Side-chain swaps in a minibinder against a class I SAM-dependent methyltransferase

The target, a class I SAM-dependent methyltransferase, was represented by this sequence: MNEKFIQLSRELKHRPILEKALGHFPNLPLVAIDCGCGAGNESAYLLSKGFNVHAFDISIDAQKFCAERFKDDSKFIFYHESFENFNFPSASLIIASLSLFFCEPSYFYSVIKRMINALPKGGILIVDLLGTQDEWVAREPAKFIGFTYQDIADLFLFEFNLLFHKEIDENLPLLSGGIKAWHFHMLILQKK

The starting binder had 63 residues: MSKGEKLFEEGLKRFAKYIKNPEKALELFEESASDVSAADYARLSFQYFLGGKADEEILKEME

Predicted structure:
């Protein structure tokens, strides 16, 4: 990812699902994890709310960009890591915005377990998962896991309350040209 | 304007509400289009379009 590309990501707003989730935030320590943080838009919002933020991304350009963006903020720590290798510290909120579905399938459930174990009672998990009708799931099932609602319920609802679920099924353009069929779940979960 | 640039501009118009500065984003894309890898294009595609759609749906729920 080059510097101009990361600047394009910086032109996006932080995702409003984060604001929605914070409306449910209980009296817990202000510690958050921003998984696949990119240009750091969600991290910046969390810092503005007083959180200590642990952010990780596999991109060296994200590391360089976030180092400059947050150079004066001692509450921000960047890790040049993948989901598979990241060592999740204890946290009250974890957000994986448009990022978790890139985790290698053979590591996916162990990563989920580590994310769950990092959260206390009342802790919030914000994740996006692919649905079974997504074009990547259909074409590359060895690389991408698709989820039904029942799969999500089986994975999370023993330990979490589902505060928000929205399913998107839409064809959207690709910048290389053409259209991709997206099927995708947005989730806000709160640990019991 | 290339086909990819036209698609990006159309997406920016559809999702302008969810983007800080669509005009700056278009300028940056036009300046970097020849330098961007296939992987970078894929990542930008889902950040701007999938993210834009996701944000649209959340904002409806918050209304």
């Amino acid at each position: 990812m080059n510097e101009k590309f990361i600047q394009l990501s910086r032109e996006l707003k932080h995702r409003p699902i984060l604001e929605k989730a914070l409306g449910h935030f209980p009296n817990l320590p202000l510690v958050a994890i921003d998984c696949g943080c990119g240009a750091g838009n969600e991290s910046a919002y969390l810092l503005s709310k007083g959180f200590n933020v642990h952010a990780f991304d596999i991109s060296i350009d994200a590391q360089k960009f976030c180092a400059e963006r947050f150079k004066d903020d001692s509450k921000f720590i960047f890790y040049h890591e993948s989901f598979e290798n990241f060592n999740f510290p204890s946290a009250s909120l974890i957000i994986a915005s448009l990022s978790l579905f890139f985790c290698e399938p053979s590591y996916f459930y162990s990563v989920i377990k580590r994310m769950i174990n990092a959260l206390p009672k009342g802790g919030i998990l914000i994740v996006d998962l692919l649905g079974t009708q997504d074009e990547w799931v259909a074409r590359e099932p060895a690389k991408f896991i698709g989820f039904t609602y029942q799969d999500i319920a089986d994975l999370f609802l023993f330990e979490f309350n589902l505060l928000f679920h929205k399913e998107i099924d839409e064809n959207l353009p690709l910048l290389s040209g053409g259209i991709k069929a997206w099927h995708f779940h947005m989730l806000i979960l709160q640990k019991k | 304007m290339s086909k990819g640039e036209k698609l990006f501009e159309e997406g920016l118009k559809r999702f302008a509400k969810y983007i800080k500065n669509p005009e700056k984003a278009l300028e940056l894309f036009e300046e970097s289009a020849s330098d961007v890898s296939a992987a970078d294009y894929a990542r930008l595609s889902f950040q701007y379009f999938l993210g834009g759609k996701a944000d649209e749906e959340i904002l409806k729920e918050m209304e």

The site had two main parts. Near the target's N terminus, a helix presented Phe5, Leu8 and Leu12, which together with Leu175 met side chains from all three binder helices. The binder's third helix also ran along a hydrophobic surface formed by target Leu98, Phe102, Leu172, Trp182, Phe184 and Met186. Charged target residues, including Glu11, Arg15, Lys166 and Glu170, bordered these patches.

No binding was measured, and every structure and outcome described here was a prediction. Each mutant was made from the running best, initially the starting binder, and compared with it.

With p.Phe29Met/p.Phe49Val/p.Glu57Gln, binding was expected to decrease relative to the running best. Binder Phe29 had rested against target Leu8 and Leu175, binder Phe49 had covered target Leu172, Pro173 and Leu175, and binder Glu57 had formed a salt bridge with target Lys166. The mutant could not be placed reliably on the target, so its contacts were unknown. Removing two aromatic rings from around target Leu175 was a plausible cause, although no swap was tested alone.

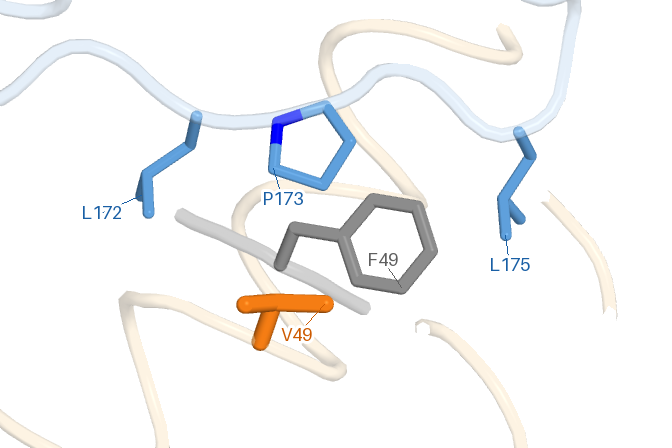
The p.Phe49Val swap beside target Leu172, Pro173 and Leu175, with the old side chain in gray, the new one in orange and target residues in blue. Here and below, any dashes link polar atoms that lie close in one sampled model; the text follows the consensus of the predictions, so the two can differ.

The swap p.Phe46Leu was predicted to impair binding. In the binder's third helix, Phe46 had lain against target Leu98, Phe102 and Trp182. The smaller leucine may have covered that patch less well in this background, but the mutant gave no dependable model of the complex in which to check.

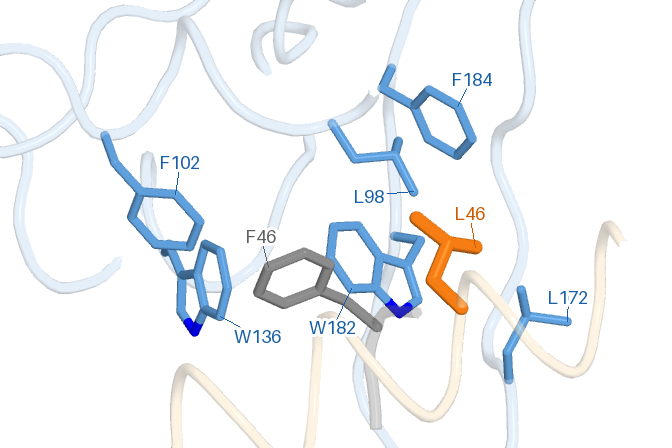
The p.Phe46Leu swap with target Leu98, Phe102, Trp136, Leu172, Trp182 and Phe184.

The computed binding call for p.Asp35Lys/p.Tyr41Lys/p.Glu57Val was a gain, and this mutant became the running best. Binder position 35, in the second helix, went from grazing the target to having no stable partner. In the third helix, Lys41 kept the tyrosine's contact with target Leu175. Binder Val57 gave up the salt bridge but lay against target Lys166 and Met186, suggesting that a nonpolar group suited the methionine and the hydrocarbon stem of the lysine. This mutant alone could not apportion the credit.

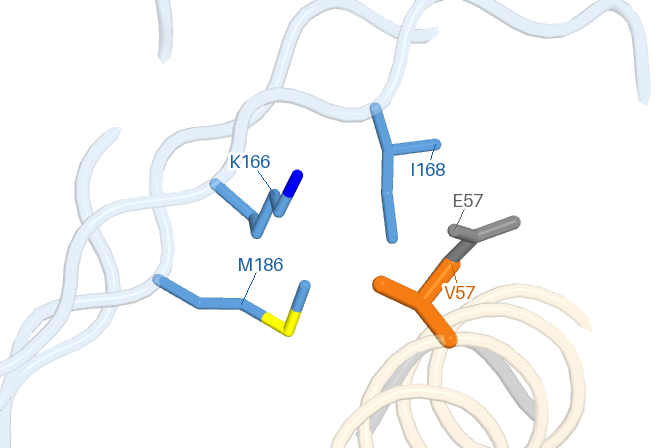
The p.Glu57Val swap with target Lys166, Ile168 and Met186.

The binder bearing p.Phe46Ala/p.Tyr48Ser/p.Leu50Ala was predicted to stick about as well as the running best, which was retained. At binder position 48, serine lost the tyrosine's close fit against target Leu8 and Leu12 and its hydrogen bond to the Leu8 backbone. Both alanines still reached target Trp182, however, and binder Ala42 and Ala54 gained contacts with target Trp136 and Phe184, respectively. Smaller side chains may have let the third helix settle closer, offsetting the lost bulk.

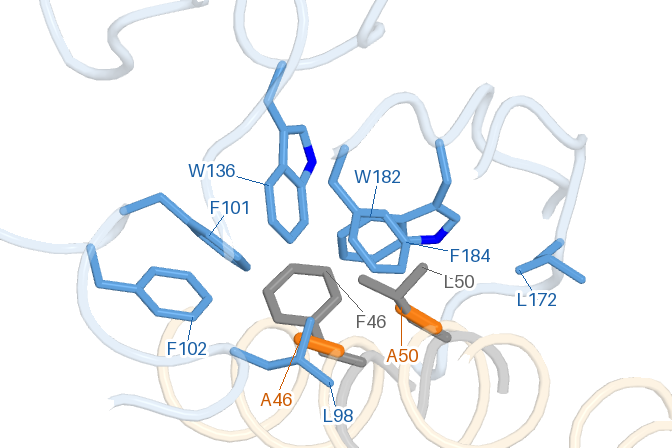
The p.Phe46Ala/p.Leu50Ala swaps with target residues including Phe101, Phe102, Trp182 and Phe184.

Once p.Val57Glu was introduced, binding was expected to decrease, so valine stayed. This reversal isolated one of the three swaps accepted earlier. Binder Glu57 recovered its salt bridge with target Lys166 and its contact with Ile168 but no longer reached Met186, while binder Glu61 lost its contact with that lysine. The ion pair apparently did not repay the cost of stripping water from a carboxylate beside a largely nonpolar surface.

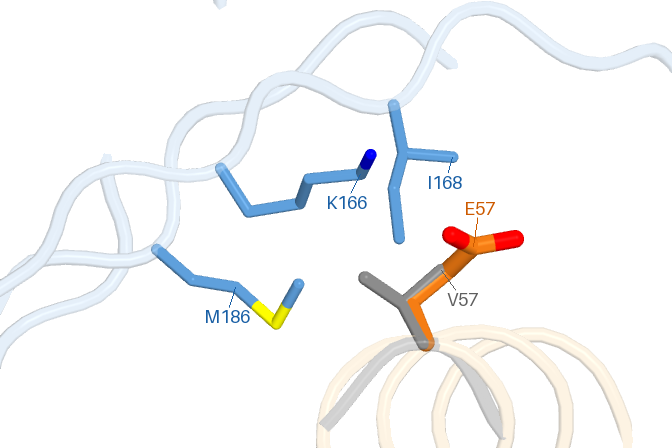
The p.Val57Glu swap with target Lys166, Ile168 and Met186.

The pair p.Arg14Gln/p.Arg43Gly was predicted to impair binding severely. Arg14, in the binder's first helix, had formed a salt bridge with target Glu170, and Arg43, in the third, had leaned on target Phe5. No trustworthy bound arrangement emerged for the mutant. Glutamine removed a charge, while glycine removed a side chain and probably loosened the helix, and either or both could have been responsible.

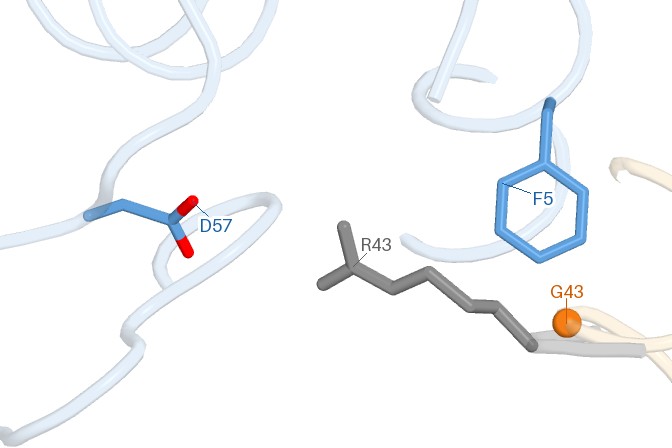
The p.Arg43Gly swap with target Phe5 and Asp57.

The computed call for p.Phe46Leu, now made in the binder carrying Lys35, Lys41 and Val57, was a gain, and the swap was kept. Here binder Phe46 had contacted target Phe102 and Trp182, whereas leucine reached Leu98 and Phe101 as well. Its branched side chain seemed to fit among the aromatic walls better than a flat ring. Since the same swap had fared worse in the starting binder, its value evidently depended on the surrounding sequence.

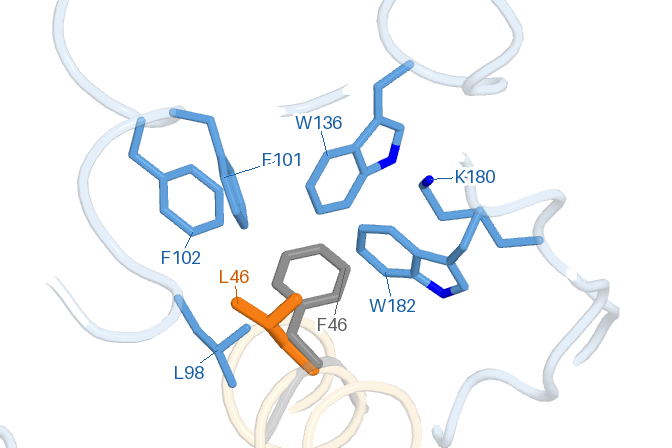
The p.Phe46Leu swap with target residues including Leu98, Phe101, Phe102 and Trp182.

The binder bearing p.Gly4Glu/p.Val36Leu was predicted to stick better than the running best and replaced it. In the loop before the third helix, Leu36 kept the valine's contact with target Phe5 and extended to target Lys4. Binder position 4 only brushed target Leu175 before and after, although glutamate may have steadied the first helix, where binder Leu7 now met that same residue. The contributions of the two swaps were not separated.

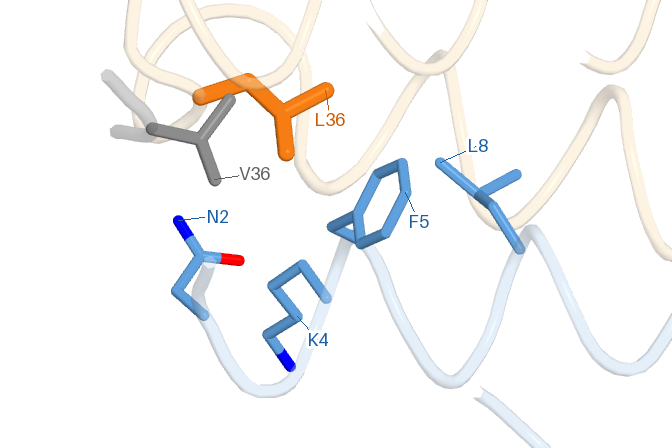
The p.Val36Leu swap with target Asn2, Lys4, Phe5 and Leu8.

With p.Ala25Phe/p.Leu28Val/p.Tyr48Val, binding was expected to fall far below that of the running best. In the binder's second helix, Ala25 had touched only target Glu11, whereas phenylalanine spread onto Leu8 and Leu12. Binder Val28 kept target Leu8 but lost Gln7 and Glu11, and binder Val48 lost the tyrosine's hydrogen bond and scarcely reached target Leu12. Binder Leu7 also left target Pro173 and Leu175. Because an earlier mutant had tolerated losing Tyr48, a poorer fit of the second helix was a reasonable but unproven explanation.

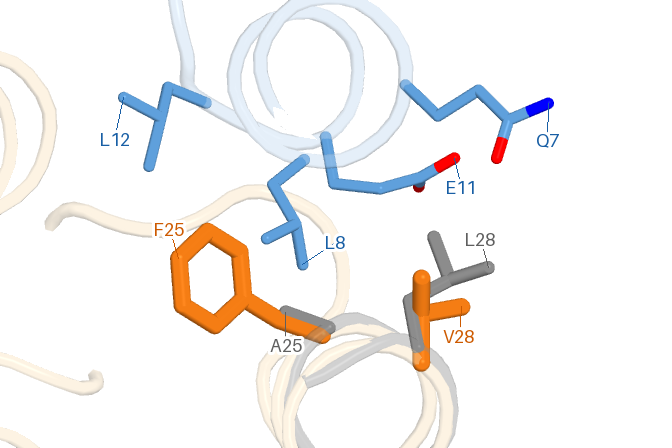
The p.Ala25Phe/p.Leu28Val swaps with target Gln7, Leu8, Glu11 and Leu12.

The swap p.Asn21Trp was predicted to impair binding greatly. Asn21, in the loop between the binder's first two helices, had only skimmed target Glu11, and tryptophan found no lasting partner, so direct contacts did not explain the result. Nearby, binder Lys17 lost its backbone hydrogen bond to target Lys13. Asparagine often supports turns and the starts of helices, and its replacement may have reshaped the loop.

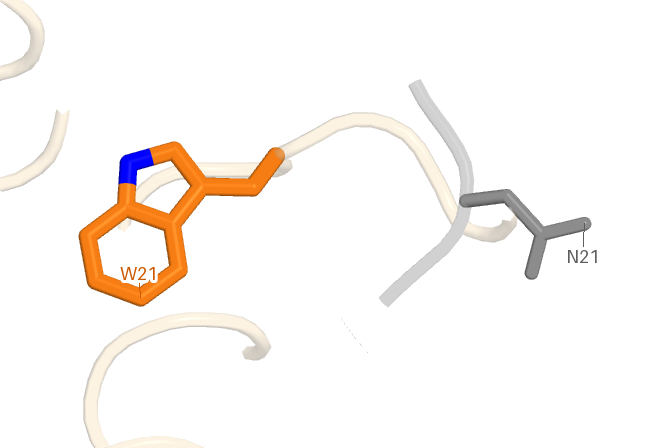
The p.Asn21Trp swap, with the old binder laid onto the new pose and no target residue near enough to be drawn.

The modelled binding call for p.Leu59Asp was a gain, and the swap was carried forward. Near the end of the third helix, Leu59 had rested on target Pro16, which aspartate hardly reached, so the local contacts offered no explanation. Farther away, binder Lys20 gained hydrogen bonds to the backbone of target Arg10 and Leu12 and a contact with target Lys13. The benefit may have come indirectly, through a shift in how the binder sat.

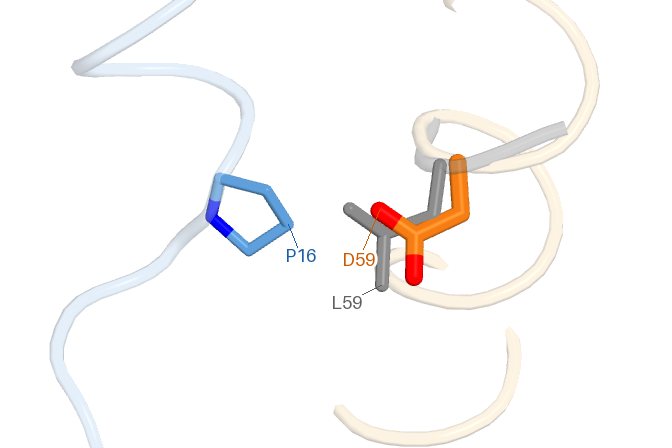
The p.Leu59Asp swap with target Pro16.

The binder bearing p.Ala54Gly was predicted to stick far worse than the running best. The methyl group of Ala54, in the third helix, had nestled against target Phe184 and Met186, whereas glycine made no persistent contact. Binder Lys20 also lost its newly acquired hydrogen bonds. Glycine probably left a gap over the hydrophobic surface and made the helix more flexible.

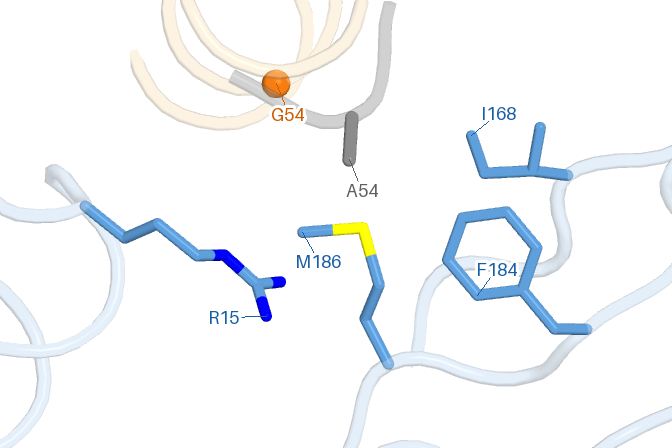
The p.Ala54Gly swap with target Arg15, Ile168, Phe184 and Met186.

Once p.Leu36Tyr was introduced, binding was expected to decrease sharply. In the binder loop, tyrosine stayed against target Phe5 and even formed a hydrogen bond to its backbone, but exchanged target Lys4 for Asn2. Elsewhere, binder Lys24 lost its salt bridge with target Glu11. Since both valine and leucine had been accommodated here, the large ring may have shifted the binder at a cost that the new bond could not cover.

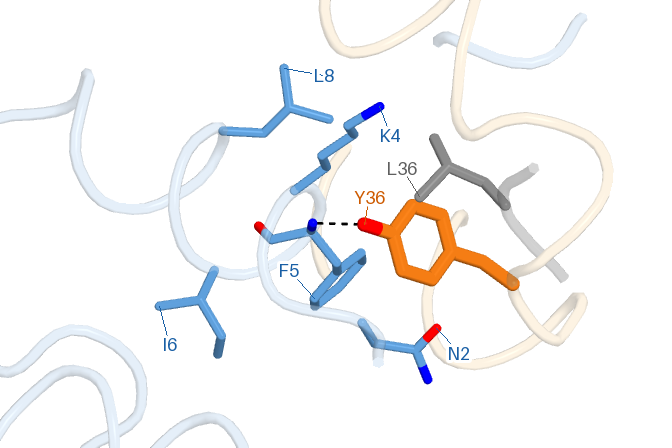
The p.Leu36Tyr swap with target Asn2, Lys4, Phe5, Ile6 and Leu8.

The pair p.Ser32Ala/p.Leu46Pro was predicted to impair binding. Ala32, in the binder's second helix, met target Lys4 as serine had. Binder Pro46 kept target Phe101, Phe102 and Trp182 but lost Leu98, and binder Leu50 parted from target Leu172. Proline, which cannot donate a backbone hydrogen bond and tends to distort helices, was the likelier cause, although it was not tested alone.

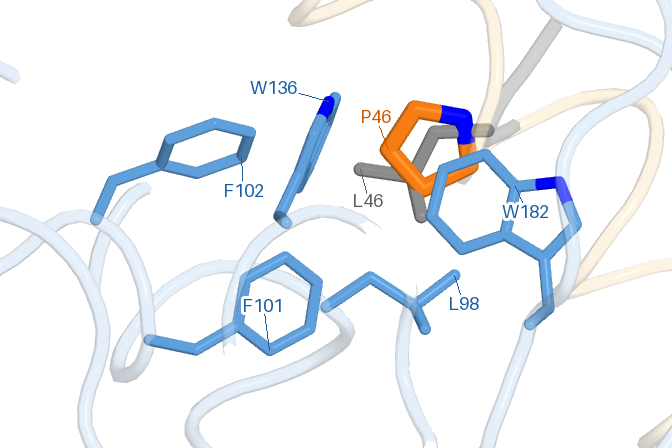
The p.Leu46Pro swap with target Leu98, Phe101, Phe102, Trp136 and Trp182.

The computed call for p.Leu46Ile/p.Leu50Val/p.Glu61Phe was essentially no change, and the running best stood. Binder Ile46 traded target Phe101 for Trp136, while binder Val50 kept target Leu172, Trp182 and Phe184 and added Leu98. At binder position 61, phenylalanine gave up a salt bridge with target Lys166 but stayed against that residue and Phe164, and made a backbone hydrogen bond to target Lys20. Either each swap mattered little or their effects cancelled.

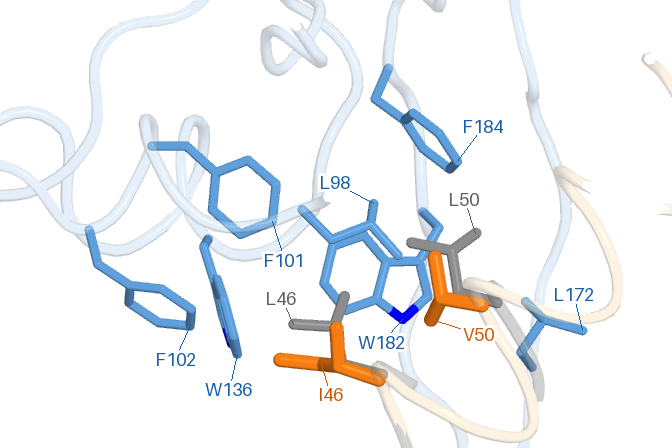
The p.Leu46Ile/p.Leu50Val swaps with target residues including Leu98, Trp136, Leu172, Trp182 and Phe184.

The best design overall carried p.Gly4Glu/p.Asp35Lys/p.Val36Leu/p.Tyr41Lys/p.Phe46Leu/p.Glu57Val/p.Leu59Asp. It was predicted to bind far better than the starting binder, and its interface was modelled with confidence. Its sequence was: MSKEEKLFEEGLKRFAKYIKNPEKALELFEESASKLSAADKARLSLQYFLGGKADEVIDKEME

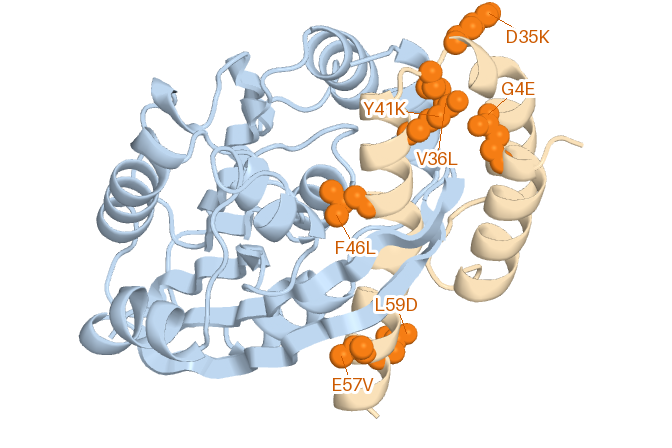
The whole final complex, with the target in pale blue, the binder in pale orange and the side chains that differed from the start as orange spheres.

Taken together, the predictions favored a binder whose third helix laid small or medium nonpolar side chains along the target's hydrophobic surface. Single swaps supported binder Ala54 against target Phe184 and Met186, binder Val57 rather than glutamate beside target Lys166 and Met186, and, in the later background only, binder Leu46 among target Leu98, Phe101, Phe102 and Trp182. Binder positions 46 and 50 accepted other aliphatic residues when changed in combination, and Ile58 extended the nonpolar stripe to target Pro16, Ile17 and Phe164.

At the other part of the site, the favored design covered target Leu8 and Leu175 with binder Phe8, Leu28, Phe29, Leu44 and Phe49, none of them tested singly, and set an aliphatic residue at position 36 against target Phe5. Around the rim, it kept hydrogen bonds from the binder's first loop and salt bridges from binder Lys24, Lys53 and Asp55 to target Glu11, Glu170 and Arg15, respectively. The predictions disfavored mutants that put glycine or proline into the binder's third helix, placed large aromatic residues at positions 21, 25 or 36, or removed the rings at 29 and 49 together, though several of these swaps were seen only alongside others. An added salt bridge or hydrogen bond was not enough to improve predicted binding where the side chain appeared to suit its surroundings less well.